Engineer: The last residue of the target chain, a leucine, lies against the first helix of my 63-residue minibinder. The target is the transcriptional regulator MraZ from Leptotrichiaceae.

Target sequence: MLFMGEYNCKIDSKGRITFPAKLREQLEGQNFVITRGLDKCIDLFPMDKWNEKMKKLENIKTTDIKQRTYVRFLLSAATELDFDAQGRINIPQSLKTYSELEKEVVVIGQNGRMEIWSKSRWDSFMSDSLENIADIAQELDL

Starting binder: NPLTLDEVARRHEAFQRKIRRRLRGAGKSEDYVQFVAGLFQSLYNYALDHPKSLANLRKFLAQ

Analyst: None of these binders has been made or assayed, so all structures and binding effects are predictions. That leucine is target L142, which meets binder F15, I19 and L23. The binder's second and third helices cover a largely hydrophobic, helical stretch of the target from D123 to L140. Mutations are always in the binder, and positions above 63 always belong to the target.

Engineer: In helix 2, neither F35 nor D49 keeps steady contact with the target. Is F35Y+D49K a better binder, a worse one, or equivalent?

Analyst: A better binder, by prediction, so it becomes the current lead. Y35 has no steady partner, K49 grazes target E6, and binder N56 loses contact with E131. A positive charge may suit the neighbourhood of E6, but neither mutation can be credited alone.

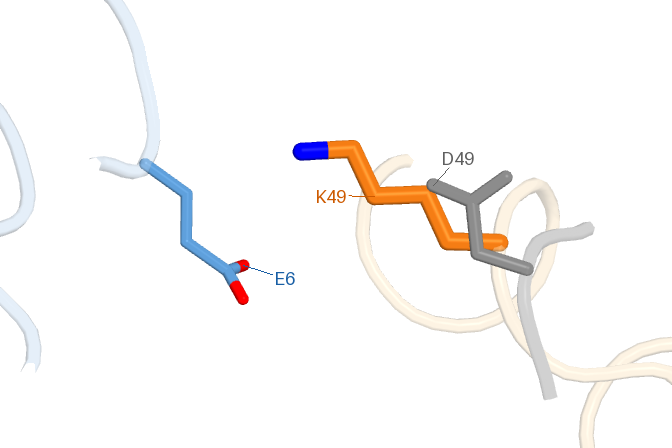
D49K beside target E6, with the old side chain gray, the new one orange and the target blue. Each close-up shows one of several predicted models, with close polar atoms joined by dashes; some don't hold up in repeat predictions, and the text doesn't count them.

Engineer: F60, in helix 3, rests on target I133, A134 and A137. What would you expect from F60V?

Analyst: Expect much weaker binding. Valine keeps only I133, probably because it is too short to reach the two alanines.

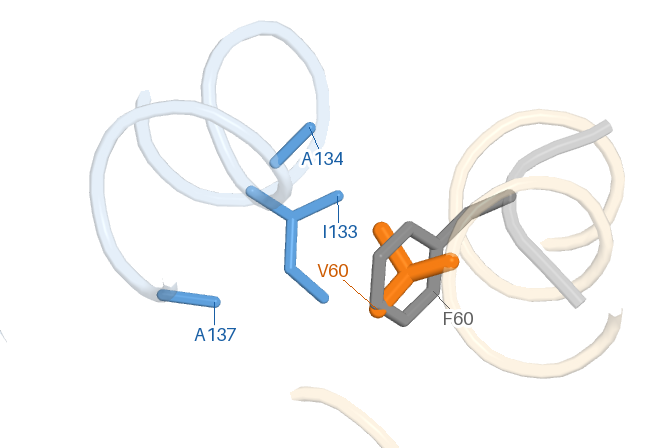
F60V with target I133, A134 and A137.

Engineer: F15 meets target L142, while in helix 2 Q34 brushes N111 and L43 nestles among M126, S129, L130 and I133. How does F15I+Q34Y+L43K affect the favourability of binding?

Analyst: It is predicted to fall steeply, and no reliable bound arrangement emerges. Burying lysine's charge among hydrophobic residues is a plausible cause, though the other mutations may contribute.

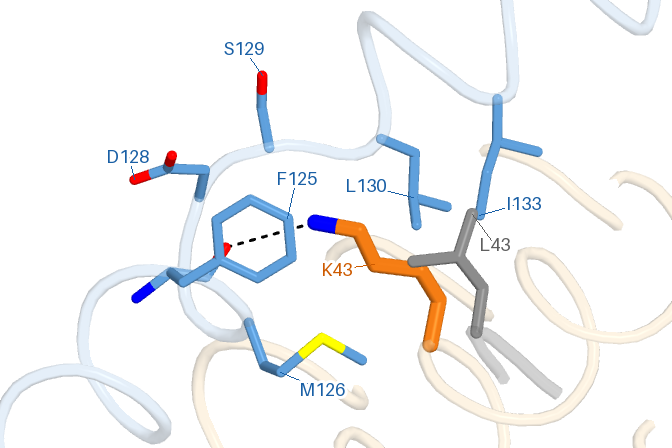
L43K with target M126, S129, L130 and I133.

Engineer: Y32, in helix 2, only skims target L140. Would ordering Y32W give me a better binder?

Analyst: No, an equivalent one is predicted, so Y32 stays. W32 and binder V36 settle against L140 while binder F40 lets go of it, which looks like an even trade.

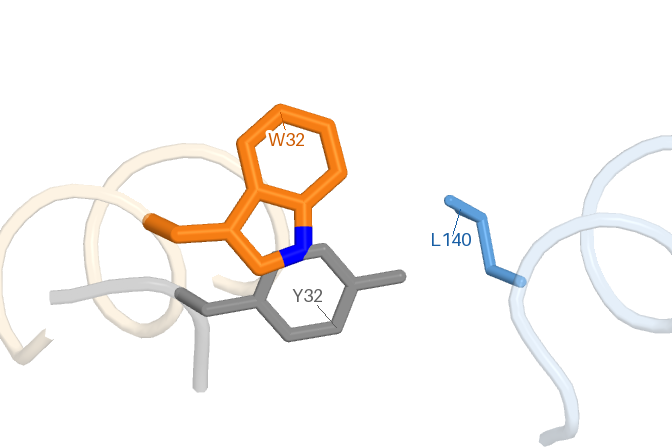
Y32W with target L140.

Engineer: In helix 2, F40 contacts target I133, A137, L140 and L142, and A47 touches L130. A colleague asks how F40H+A47V compares with the current lead. Your opinion?

Analyst: It is predicted to bind far more poorly and cannot be placed with confidence. Histidine may be too polar for that hydrophobic cluster, or valine may crowd L130.

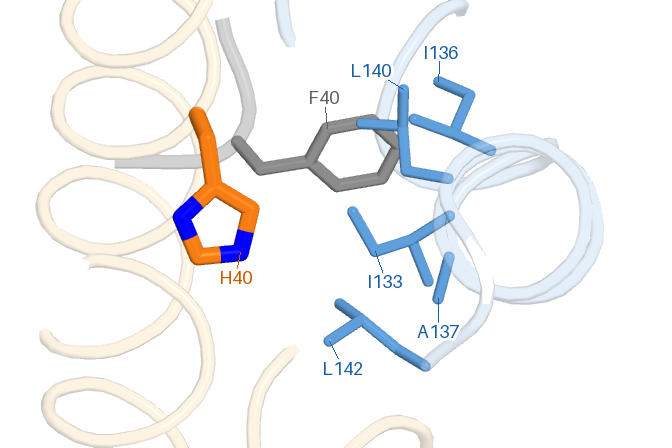
F40H with target I133, A137, L140 and L142.

Engineer: S42, in helix 2, lightly touches target Q110 and M126. Evaluate S42H: better, worse or equivalent?

Analyst: Better in the prediction, and this mutant is now the current lead. H42 lies against target I108 and W122 and hydrogen-bonds to the backbone of G109, while binder Q34 settles onto N111. The ring probably spans a gap that serine cannot, supplying both packing surface and a polar nitrogen.

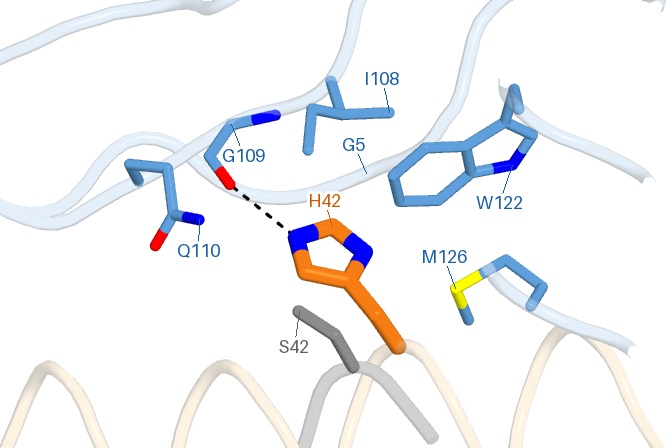
S42H with target I108, G109, Q110, W122 and M126.

Engineer: What should I expect if F60E replaces the ring lying over target I133, A134 and A137?

Analyst: Expect far weaker binding. Glutamate reaches I133 and A134 but loses A137, and binder Y46 picks up L130. This nonpolar patch probably offers a carboxylate nothing in return for the water it sheds.

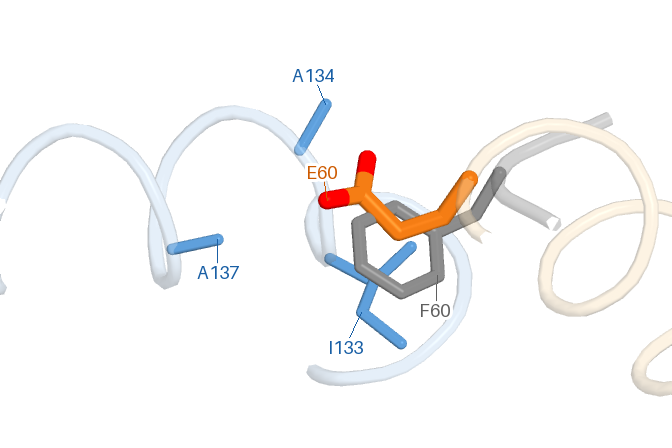
F60E with target I133, A134 and A137.

Engineer: I19 touches target L142, and H42 engages I108, G109 and W122. Y46, in helix 2, leans on M126 and D123, hydrogen-bonding to the latter. What does I19V+H42Y+Y46M do to the favourability of binding?

Analyst: Computed favourability drops sharply, with no dependable model of the complex. Replacing two hydrogen-bonding rings may be responsible, but their effects cannot be separated from the shortening at 19.

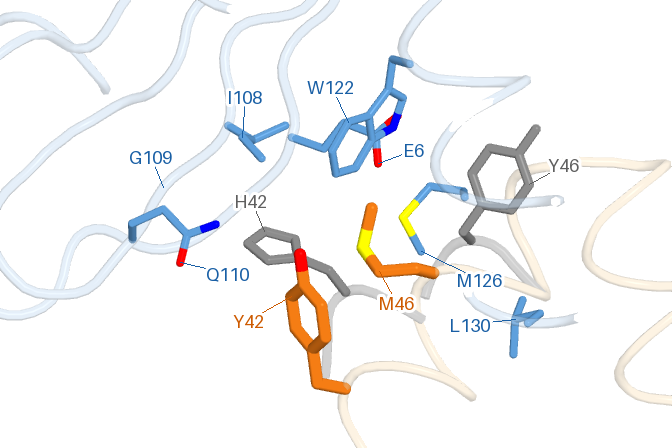
Y46M+H42Y with target I108, G109, W122 and M126.

Engineer: L43 sits among target M126, S129, L130 and I133, Y46 holds D123 and M126, and K52 in helix 3 has no steady partner. Would ordering L43A+Y46R+K52A get me a better binder?

Analyst: No, a much worse one is predicted, and its position on the target is unresolved. Alanine likely leaves a hollow, and arginine may be a poor substitute for a ring against M126.

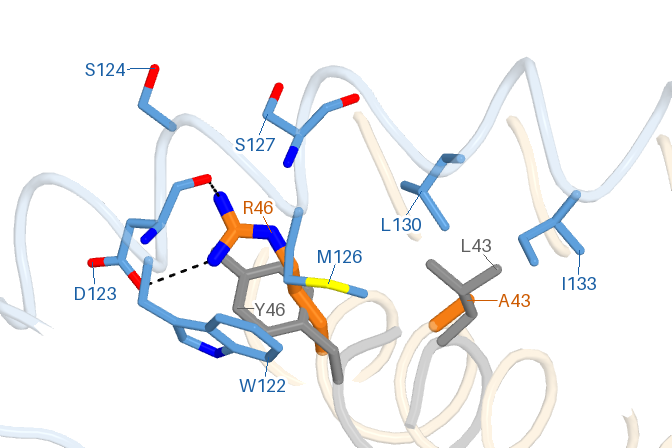
Y46R+L43A with target D123, M126, L130 and I133.

Engineer: L43Y changes only that leucine among target M126, S129, L130 and I133. My colleague wonders whether it binds more or less tightly than the current lead.

Analyst: Less tightly, the prediction says. Tyrosine keeps only M126 and L130, and the binder shifts. Its F15 gains A137, K18 gains L142, and R22 moves its hydrogen bond from the backbone of D141 to that of L140, while L23 leaves L142 and Q34 leaves N111. The ring seems too bulky to fit as leucine does.

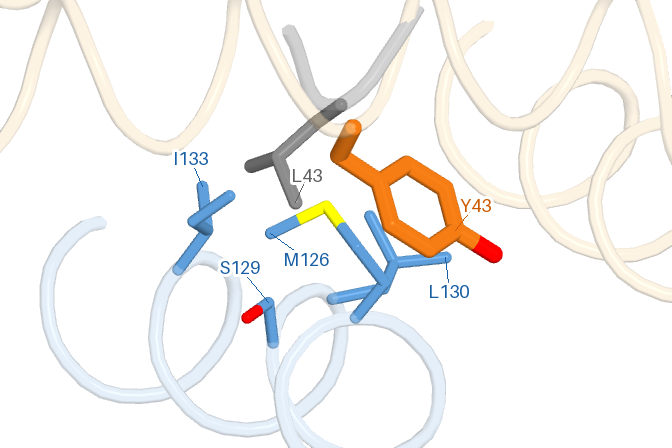
L43Y with target M126, S129, L130 and I133.

Engineer: Y46 lies against target M126 and hydrogen-bonds to D123. Is Y46K better, worse or equivalent?

Analyst: Far worse, as modelled, with no trustworthy placement. Lysine could in principle pair with aspartate, but opposite charge apparently cannot replace tyrosine's packing and hydrogen bond.

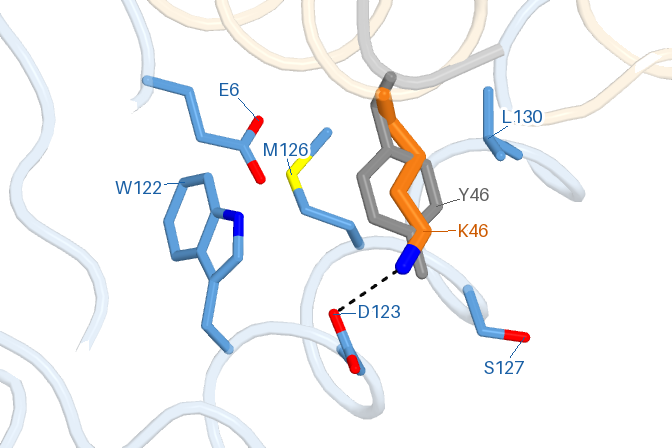
Y46K with target W122, D123 and M126.

Engineer: H42 engages target I108, G109 and W122, and L43 meets M126, S129, L130 and I133. What would you expect of H42L+L43F?

Analyst: Expect weaker binding. F43 keeps those partners and adds I136, and binder Y46 gains L130. However, L42 only grazes its neighbours and cannot bond to G109, and binder Q34 loses N111. The losses around 42 may outweigh the added packing, though F43 could also be a burden.

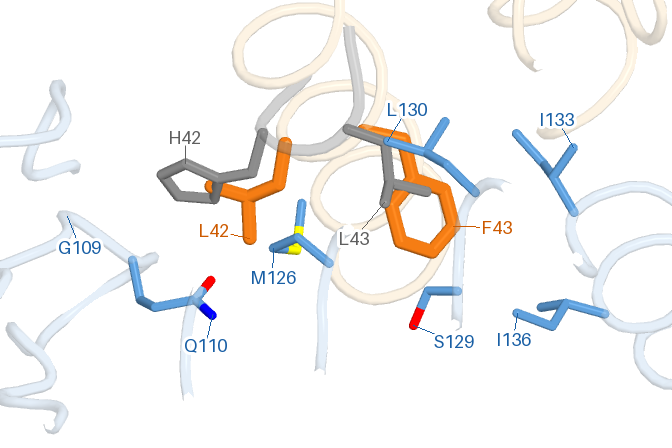
L43F+H42L with target G109, M126, L130, I133 and I136.

Engineer: L23 touches target L142, L43 the patch around L130, and F60 covers I133, A134 and A137. How does the favourability of binding respond to L23N+L43Y+F60S?

Analyst: It goes far down in the prediction, leaving no credible bound structure. Making these hydrophobic positions more polar probably weakens the grip of every helix at once.

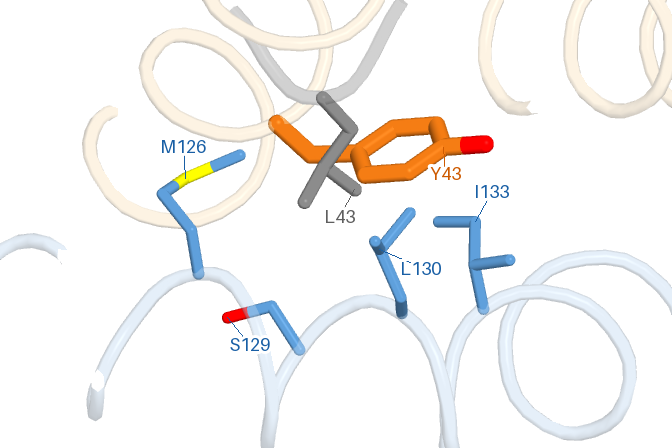
L43Y with target M126, S129, L130 and I133.

Engineer: L23 and F40 share target L142, F40 also meets I133, A137 and L140, and H42 engages I108, G109 and W122. Would L23I+F40V+H42Y be a better binder to order?

Analyst: No, it is predicted to be much worse, and its contacts are too uncertain to read. Valine may underfill the space at 40 while tyrosine overfills that at 42.

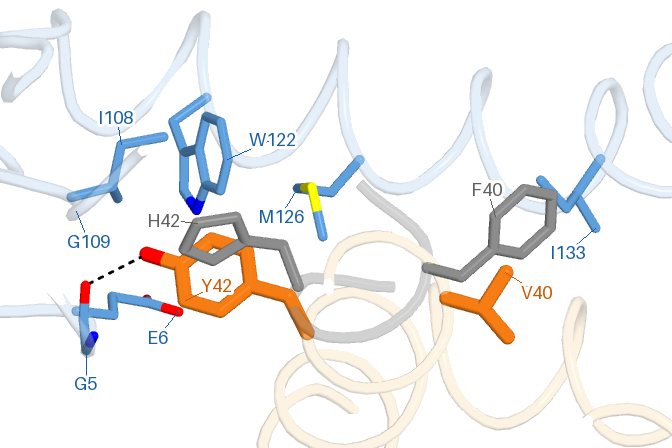
H42Y+F40V with target I108, G109, W122 and I133.

Engineer: F15 rests on target L142, and L43 on M126, S129, L130 and I133. What should I tell a colleague weighing F15I+L43H against the current lead?

Analyst: That predicted binding is far poorer, with no convincing way to seat the mutant. A polar ring likely suits the site at 43 badly, though F15I may share the blame.

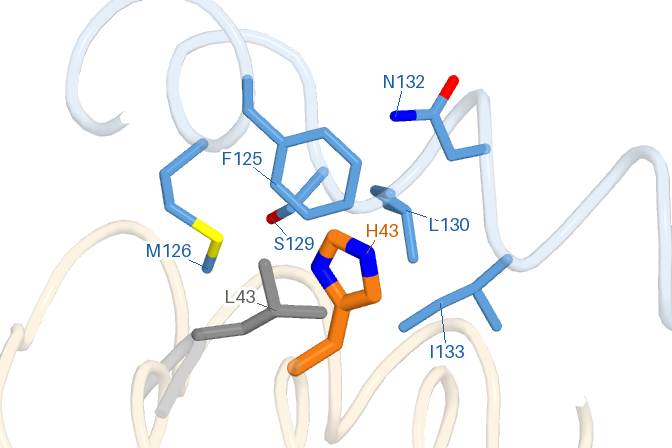
L43H with target M126, S129, L130 and I133.

Engineer: L39 in helix 2 just reaches target I136. In helix 3, N56 touches L130 and F60 covers I133, A134 and A137. Evaluate L39F+N56D+F60W: better, worse or equivalent?

Analyst: Better, by prediction, and all three mutations join the current lead. F39 presses against F125 and I136, W60 keeps the same partners, and binder L57 gains L130. D56 touches L130 and E131, despite sharing the latter's charge. The larger rings plausibly bury more hydrophobic surface, but no mutant separates these effects.

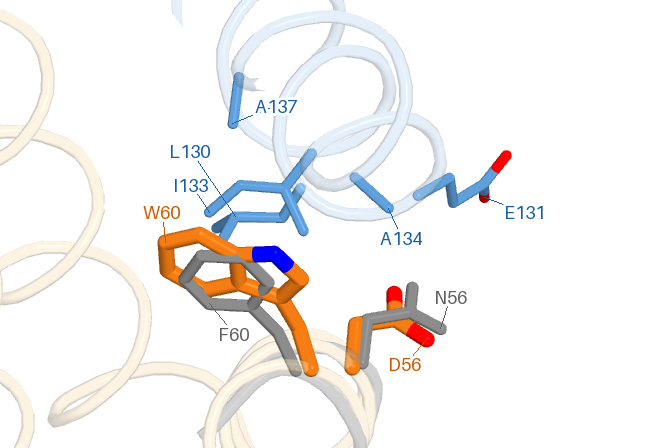
F60W+N56D with target L130, E131, I133, A134 and A137.

Engineer: L23 meets target L142, F40 spans I133, A137, L140 and L142, and Y46 holds D123 and M126. How does L23F+F40Y+Y46F change the favourability of binding?

Analyst: It is computed to go down. F23 keeps L142, but Y40 retains only I133, and F46 packs without the hydrogen bond. Binder F39 loses I136 and L43 loses I133. Those losses seem to outweigh new contacts from binder K18 and R22 to L142 and a hydrogen bond from binder D31 to N111.

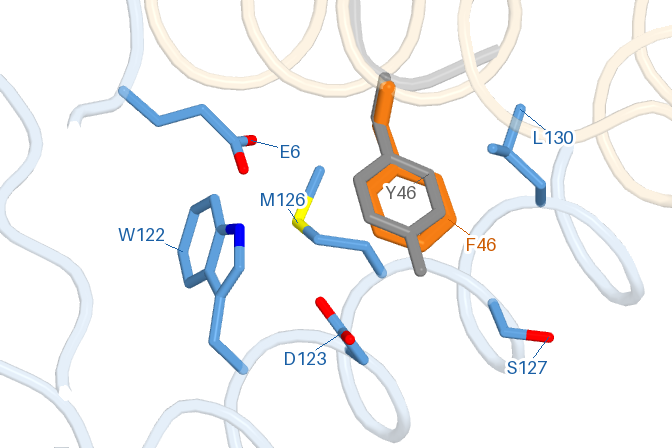
Y46F with target W122, D123 and M126.

Engineer: Y35 now lies against target Q110, and Y46 still holds D123 and M126. What would you expect from Y35M+Y46W?

Analyst: Expect weaker binding. M35 has no steady partner, and W46 adds S127 but loses the hydrogen bond to D123. Binder L43 gains S129, while D56 parts from E131. The loss of either tyrosine could explain the decline.

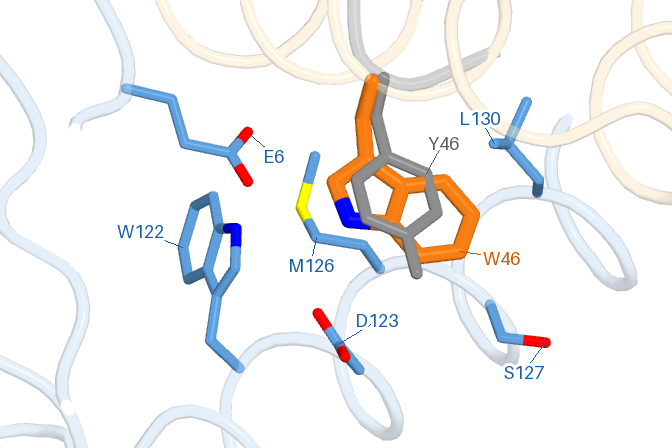
Y46W with target D123, M126 and S127.

Engineer: Which design comes out best overall?

Analyst: The one carrying F35Y+L39F+S42H+D49K+N56D+F60W. It is predicted to bind far better than the start, with a confidently modelled interface.

Its sequence: NPLTLDEVARRHEAFQRKIRRRLRGAGKSEDYVQYVAGFFQHLYNYALKHPKSLADLRKWLAQ

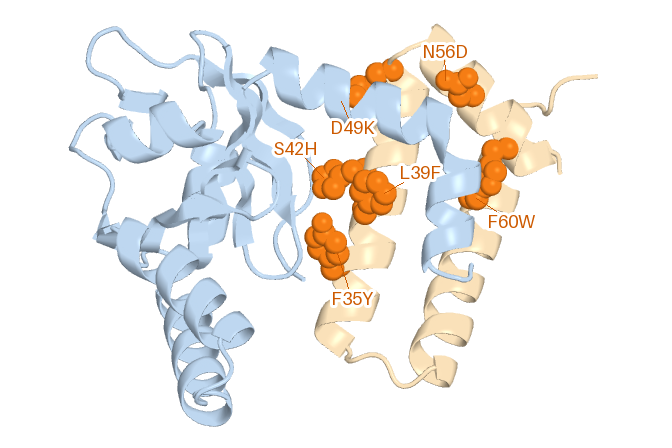
The final complex, with the target pale blue, the binder pale orange and side chains that differ from the start as orange spheres.

Engineer: So what does this target want from a binder?

Analyst: The predictions favour close hydrophobic cover from target F125 to L142. On the binder, that means phenylalanine at 40, leucine at 43 and a large aromatic at 60, with F39 alongside and F15, I19 and L23 around the terminal leucine. They also favour rings that both pack and hydrogen-bond: H42 against W122 and the G109 backbone, and Y46 against M126 and D123. Single mutations support the choices at 42, 43, 46 and 60, while the rest depend on contacts and combined mutants.

At the rim, binder Y35 meets Q110, and binder K49 and D31 form salt bridges with target E6 and K56 respectively, though their separate worth is unknown. The predictions disfavour a small or charged residue at 60, tyrosine at 43 and lysine at 46. More broadly, every mutant that replaces F40, H42, L43 or Y46 is predicted to bind worse, so those are the side chains to keep.